A helical surface that mixes acidic, basic and hydrophobic side chains sets a binder a difficult chemical problem. Nonpolar groups gain from being covered, but charged groups give up water when they are buried and need polar partners in return. The surface considered here belonged to an FtsK gamma domain-containing protein from Enterobacterales, and the binder was a 124-residue nanobody.

Target sequence: MSEESHKILSLKMDEELYEKTIKFIDQKGLKNLNIKKVQFQFRTGYFRAARVVERIRLEKGVTGTKINKD

Starting nanobody: QVQLQESGGGLVQAGGSLRLSCATSTHIGSFRLMAWFRQAPGKEREFVAVLDVRRGPTDYANSVKNRFTISRDNAKNTVYLQMNSLKPEDTAVYYCAAAKDFLAGTLPEEYDNWGQGTQVTVSS

This is the structural model for those sequences.
Amino acid sequence: MSEESHKILSLKMDEELYEKTIKFIDQKGLKNLNIKKVQFQFRTGYFRAARVVERIRLEKGVTGTKINKD
Amino acid sequence: QVQLQESGGGLVQAGGSLRLSCATSTHIGSFRLMAWFRQAPGKEREFVAVLDVRRGPTDYANSVKNRFTISRDNAKNTVYLQMNSLKPEDTAVYYCAAAKDFLAGTLPEEYDNWGQGTQVTVSS
Repeated sequence: MSEESHKILSLKMDEELYEKTIKFIDQKGLKNLNIKKVQFQFRTGYFRAARVVERIRLEKGVTGTKINKD
Repeated sequence: QVQLQESGGGLVQAGGSLRLSCATSTHIGSFRLMAWFRQAPGKEREFVAVLDVRRGPTDYANSVKNRFTISRDNAKNTVYLQMNSLKPEDTAVYYCAAAKDFLAGTLPEEYDNWGQGTQVTVSS
């Protein structure tokens, strides 16, 4: 399996986790947006969870929405 | 402007060990991620290891997992890459990189601070 294929799969997994996380916080509230809760909820690795959480925090920070810091 | 400086590269026999150092000109905590990448001739820069400098978690490329260890010394503003069980395939220029957020991850284009690189050559 090529390095390019691994990169593409990793990016797809990040996008899938992002979508799941958005739905999760829409249901449970932004207080649940932290790395540990995302890891636990979706059984994912630390860095994938961290990338997703940071992405959402930046998006919400642009809109002025307050979120928990890790 | 932040400066990163790698050291510790050299020529080593297969199966040997080296420790690379990356000294930063600023406090290491001003970053979120510090990482090592490497580039062999004619190839693109590839991810090796990453450290969340605030919380401590690490991750590695599959090709170096269980052989390489990334670590830090906050007092010295230095990140290390301990490389054990070296193989000829590990021959490359090794670069230290730093980013202020997690979005960089394993993607070199997302890192905004880079060192000059240090050559590691592993002979058979």

All structures and effects came from computation, and none was measured by experiment. Residues are numbered sequentially along each chain, without an antibody numbering scheme, and CDR1, CDR2 and CDR3 are the nanobody's binding loops. Each round mutated the running best and was compared with it. The starting nanobody, which could not be placed on the target with confidence, held that role first.

## Round 1: R55H, F102L and A104L

The short version for R55H in CDR2 with F102L and A104L in CDR3: likely better binding. A credible pose appeared, in which the binder's H55 hydrogen-bonded to the target's Y46 and packed against it. L102 lay against the target's A50 and R51, and L104 also met R51. Arginine has a hydrocarbon stem beneath its charged tip, so it can make a reasonable partner for leucine. The credit could not be divided among the three mutations, and all were carried forward.

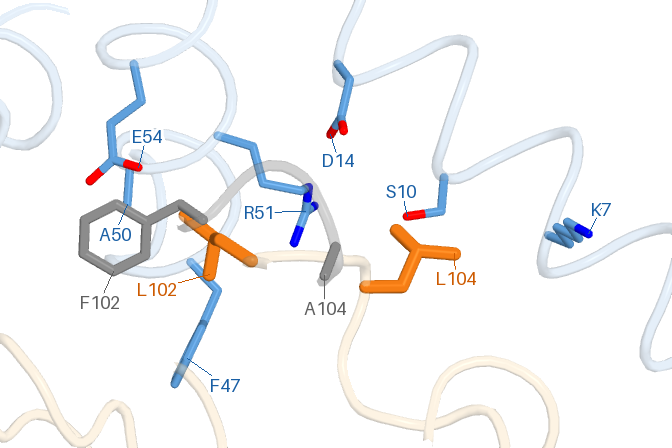
F102L and A104L near the target's K7, S10, D14, F47, A50, R51 and E54, with old side chains in gray, new ones in orange and target residues in blue. Dashes in these pictures mark polar contacts in a single prediction; some don't hold up in repeat predictions, and the text doesn't count them.

## Round 2: R32G

With R32G introduced in CDR1, predicted affinity fell sharply. The binder's R32 had formed a salt bridge with the target's E54, and the glycine variant had no reliable pose. Glycine removes the charge and loosens the backbone, either of which could have mattered. R32 stayed.

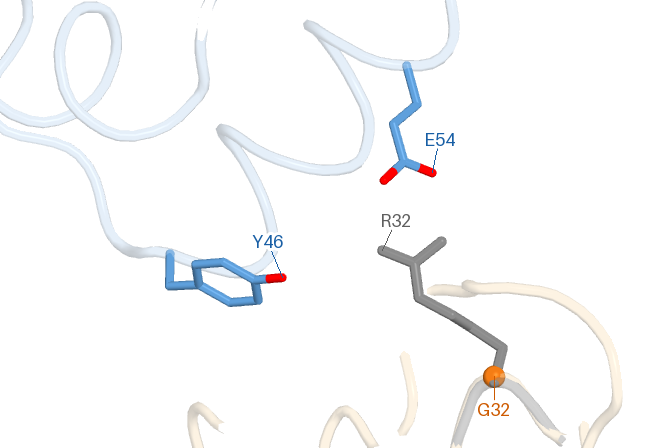
R32G overlaid on the earlier pose, beside the target's Y46 and E54.

## Round 3: L104Y

The L104Y variant's affinity was estimated to be far lower than that of the running best. Leucine had packed against the target's R51, whereas tyrosine left the complex without a convincing arrangement. Aromatic rings often stack well on arginine, but this longer, more rigid side chain may not have fitted the space. Leucine was retained.

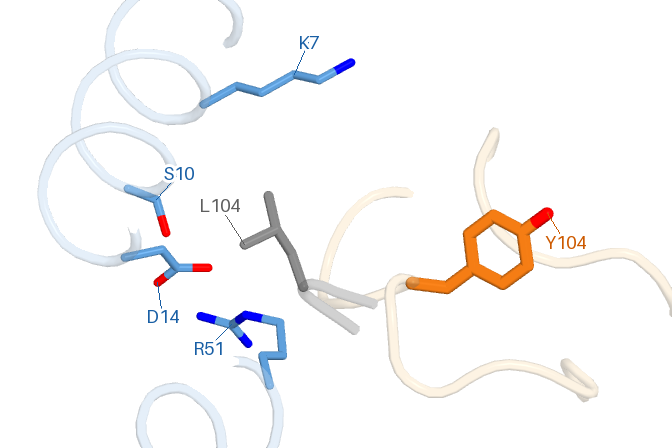
L104Y overlaid on the earlier pose, with the target's K7, S10, D14 and R51.

## Round 4: P57V

P57V altered CDR2, and predicted affinity dropped steeply. The binder's proline had rested against the target's Y46, and with valine the pose became uncertain. Both residues are small and nonpolar, so the loss suggested a need for proline's ring, which restrains the backbone and sits well against aromatic faces. P57 stayed.

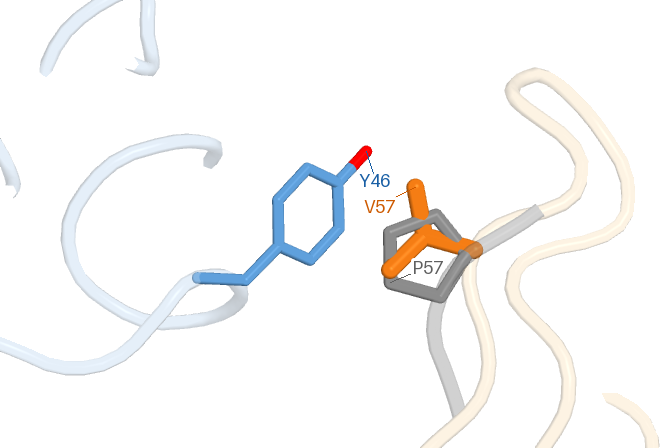
P57V beside the target's Y46.

## Round 5: L103K and L104V

The CDR3 pair L103K and L104V probably made a worse binder. L103 had only grazed the target's R51, while K103 made a backbone hydrogen bond to it. V104 still packed on R51, but the binder's H55 lost its packing against Y46. Valine's shorter reach or lysine's positive charge near an arginine might have outweighed the new bond. Neither mutation was kept.

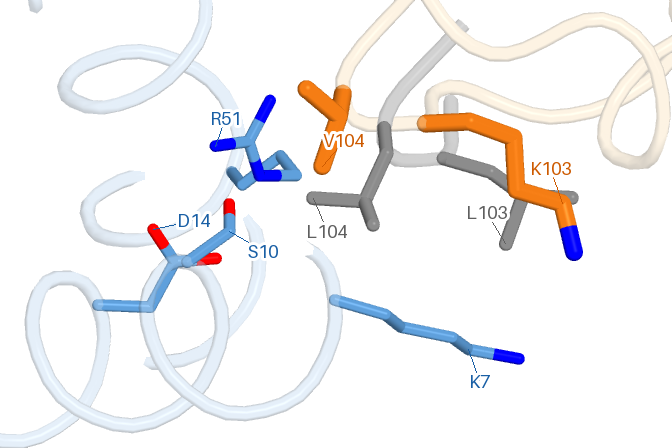
L104V and L103K with the target's K7, S10, D14 and R51.

## Round 6: D59N

In brief, D59N in CDR2 likely gave much worse binding. The aspartate had packed against the target's F47, and the asparagine variant could not be positioned confidently. The two side chains are nearly the same size, so that contact did not explain the result. D59 was retained.

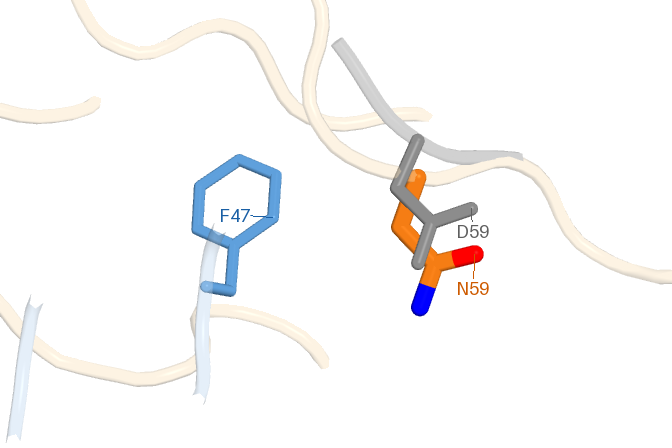
D59N overlaid on the earlier pose, next to the target's F47.

## Round 7: R32F and T58D

Once R32F and T58D were introduced, expected affinity fell a long way. R32 had paired with the target's E54, the binder's T58 had just brushed F47, and the variant had no dependable pose. Phenylalanine offers bulk but no positive charge, so a lost salt bridge would fit both this round and round 2, although T58D may have contributed. Both were discarded.

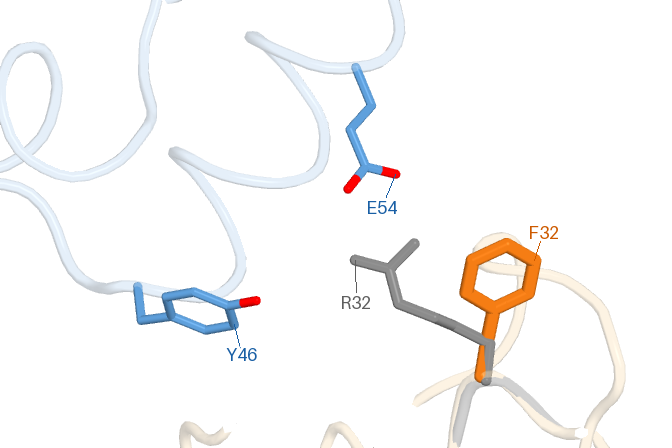
R32F overlaid on the earlier pose, with the target's Y46 and E54.

## Round 8: G105T

The G105T variant's affinity was estimated to exceed that of the running best. Glycine had made no consistent contact, whereas threonine packed against the target's F47. Elsewhere, the binder's L33 joined it on F47, L104 reached the target's K7, and E110 formed a salt bridge with K7, though H55 gave up its packing on Y46.

Threonine supplies a methyl group and restricts the backbone, so the spread of new contacts suggested that CDR3 had settled into a better position. This variant became the running best.

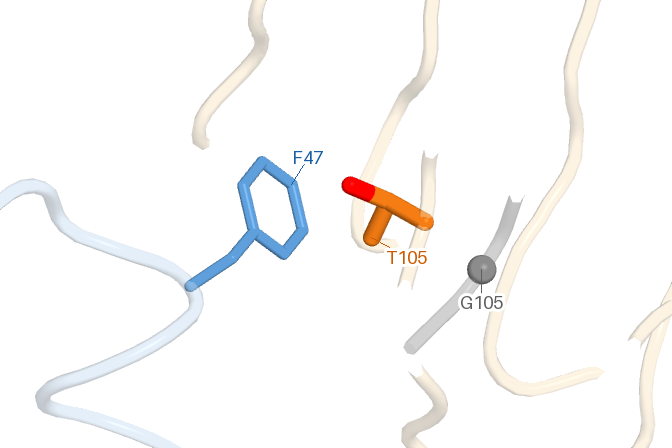
G105T beside the target's F47.

## Round 9: R32W, V50H and L51M

R32W, V50H and L51M changed CDR1 and CDR2 together, and predicted affinity fell sharply. The binder's V50 had packed on the target's F47, its L51 had barely reached that ring, and R32 had paired with E54. No trustworthy pose remained. Losing the salt bridge was again a plausible cause, as was putting a larger, polar histidine against F47. None was carried forward.

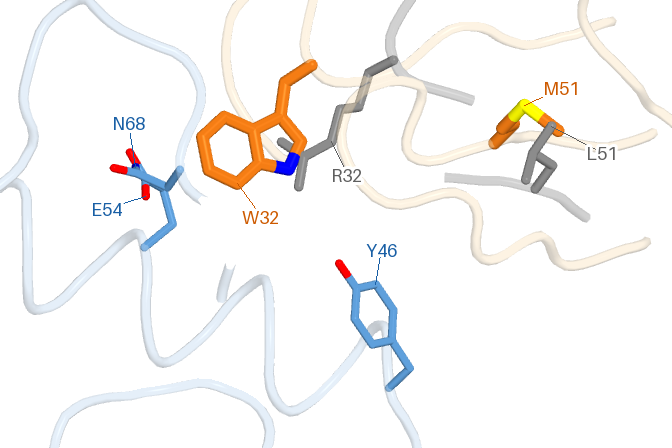
R32W and L51M with the target's Y46, E54 and N68.

## Round 10: E109S

E109S in CDR3 probably made a better binder. The glutamate had sat close to the target's E3, bringing negative charges together. Serine hydrogen-bonded to E3, and a backbone hydrogen bond formed as well. The binder's L107 gained packing on E3, and its E44 no longer lay near that acid. Replacing a repulsive charge with a small hydrogen-bond donor seemed to let the loop approach more closely. The mutation joined the running best.

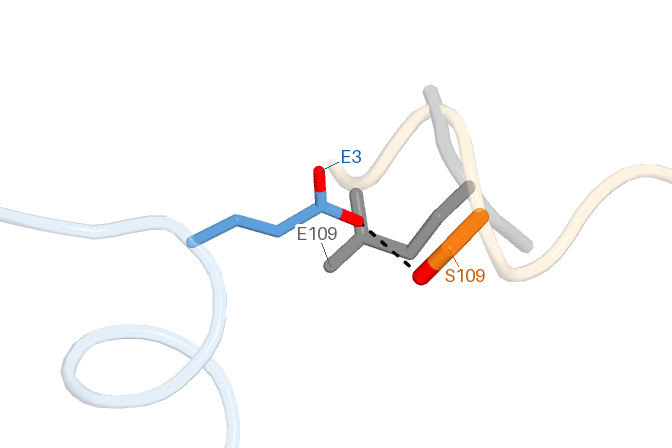
E109S beside the target's E3.

## Round 11: D52Y

The short version for D52Y in CDR2: likely far worse binding. The aspartate had hydrogen-bonded to the target's Y46 while packing against Y46 and F47, and the tyrosine variant had no secure placement. A short carboxylate is a good acceptor for a tyrosine hydroxyl, and a large ring probably could not reproduce that geometry. D52 stayed.

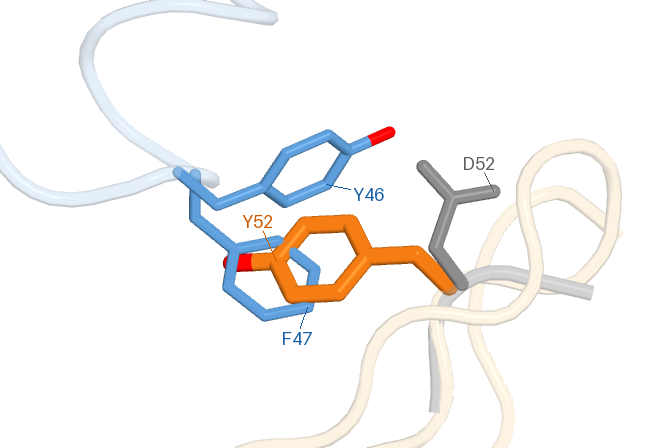
D52Y overlaid on the earlier pose, with the target's Y46 and F47.

## Round 12: L104S and L107E

With L104S and L107E in CDR3, predicted affinity fell heavily. L104 had by now packed against the target's K7, S10, L11 and R51, but serine made only glancing contact with R51. L107 had packed on E3 and K7, while glutamate kept the K7 contact and placed its negative charge near E3. Lost packing and added repulsion were both plausible costs, and both mutations were dropped.

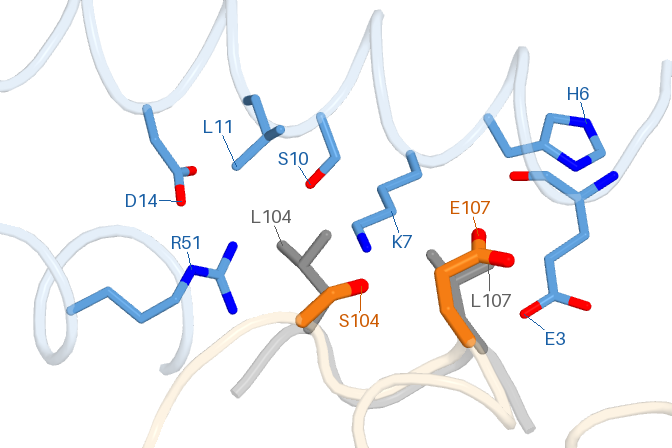
L104S and L107E with the target's E3, H6, K7, S10, L11, D14 and R51.

## Round 13: L103S and L107I

Affinity with L103S and L107I was estimated to be higher than that of the running best. L103 by this stage made a backbone hydrogen bond to the target's R51, and serine preserved it, as a main-chain contact would allow. I107 kept the packing on E3 and K7 and added the target's H6. The binder's P108 gained contact with E3, while L102 left F47 and reached E54. Isoleucine's branching may have suited this helix better, but neither mutation was tested alone. Both were carried forward.

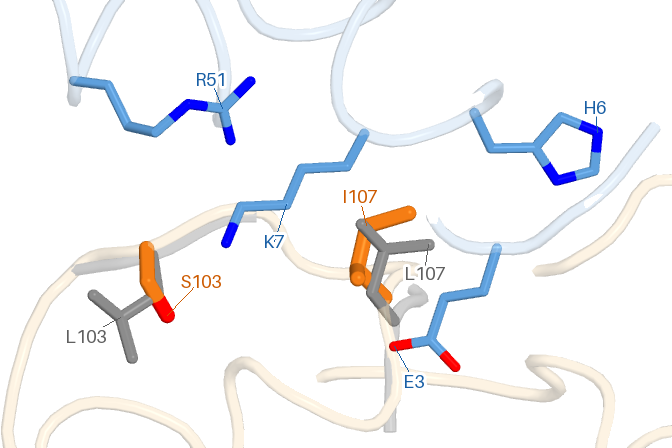
L107I and L103S with the target's E3, H6, K7 and R51.

## Round 14: L102F

L102F restored the starting residue at this position, and predicted affinity fell. Leucine had packed against the target's A50, R51 and E54. Phenylalanine kept A50 and R51 but exchanged E54 for F47, and the binder's S103 lost its backbone hydrogen bond to R51. The larger ring appeared to shift the loop at its neighbor's expense. Leucine stayed, with this comparison supporting its selection in round 1.

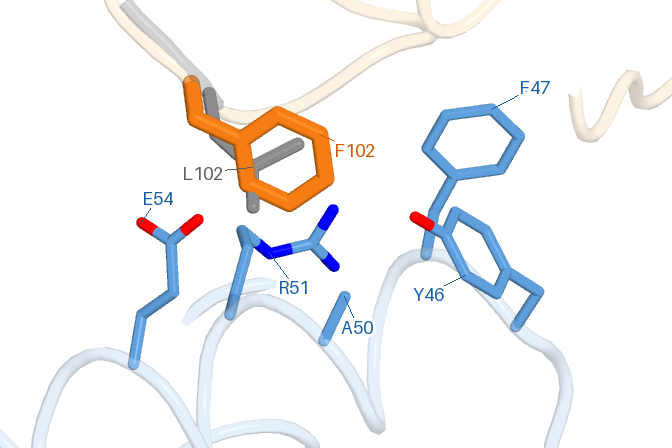
L102F with the target's Y46, F47, A50, R51 and E54.

## Round 15: D52V, L104R and S109T

Together, D52V, L104R and S109T probably made a much worse binder. D52 had engaged the target's Y46 and F47, L104 had packed on K7, S10, L11 and R51, and S109 had hydrogen-bonded to E3. The variant had no clear pose. Valine could not accept a side-chain hydrogen bond, and arginine would bring positive charge near K7 and R51. These seemed likelier culprits than the conservative S109T, but all three were set aside.

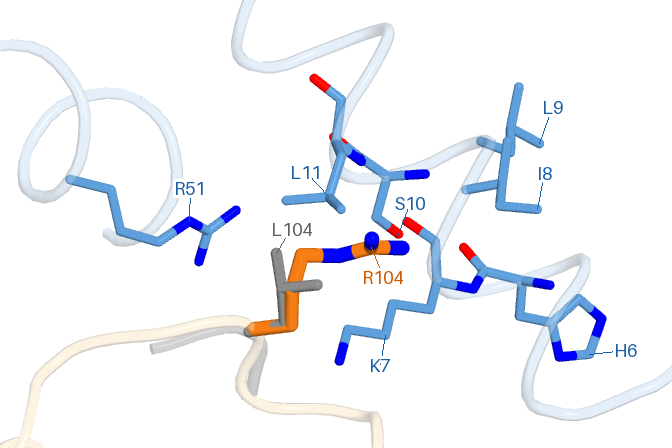
L104R overlaid on the earlier pose, with the target's H6, K7, I8, L9, S10, L11 and R51.

## Round 16: L102K

For L102K, the short version was likely far worse binding. Leucine had covered the target's A50, R51 and E54, and with lysine no credible pose was found. Although lysine might have paired with E54, it would also have put a charge beside R51 and the nonpolar A50. As in round 14, a compact aliphatic side chain seemed the better fit, and leucine stayed.

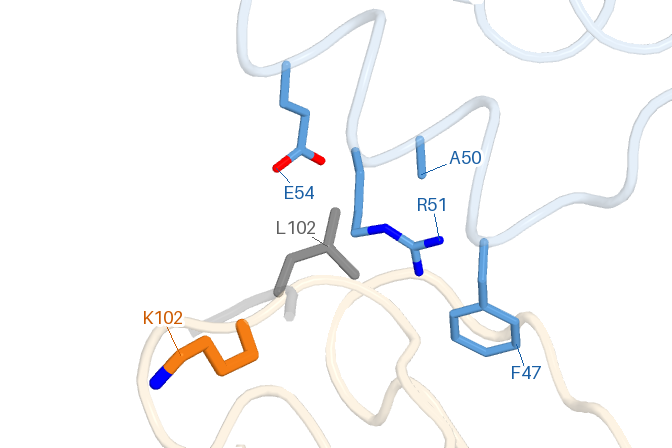
L102K overlaid on the earlier pose, with the target's F47, A50, R51 and E54.

## What the target wants

The overall best was the design from round 13, carrying R55H, F102L, L103S, A104L, G105T, L107I and E109S. It had a confidently modelled interface and was predicted to bind far better than the starting nanobody.

Final nanobody: QVQLQESGGGLVQAGGSLRLSCATSTHIGSFRLMAWFRQAPGKEREFVAVLDVRHGPTDYANSVKNRFTISRDNAKNTVYLQMNSLKPEDTAVYYCAAAKDLSLTTIPSEYDNWGQGTQVTVSS

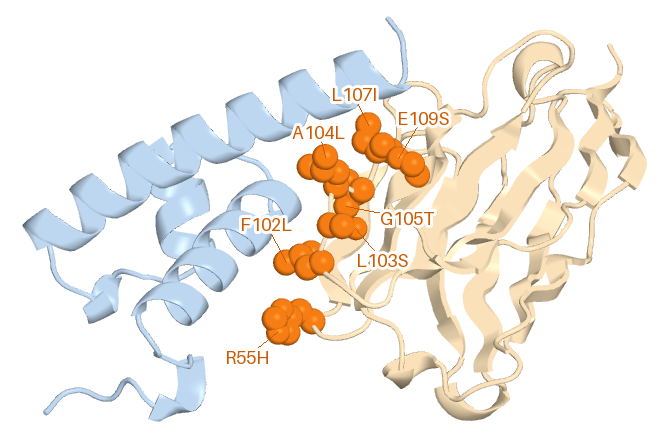
The whole final complex, with the target in pale blue, the binder in pale orange and side chains that differ from the start as orange spheres.

The predictions favored surrounding the target's aromatic pair with modestly sized side chains. The binder's D52 and H55 hydrogen-bonded to Y46 while P57 packed against it, and L33, V50, D52, D59 and T105 gathered around F47.

Along CDR3, they favored branched aliphatic residues: L102 against the target's A50, R51 and E54, L104 against K7, S10, L11 and R51, and I107 beside P108 near E3. Position 103 contributed through its backbone, so serine sufficed. Among polar partners, the favored design had R32 opposite the target's E54, E110 opposite K7, and a small, neutral donor, S109, at E3.

The predictions argued against removing R32, putting acids near E3, and placing aromatic or positively charged side chains at binder positions 102 and 104. Variants that shortened L104 also fared worse, though always with another mutation present. D52, P57 and D59 were best left alone, since each lost a confident pose when replaced singly, even by a similar residue in the case of P57V and D59N.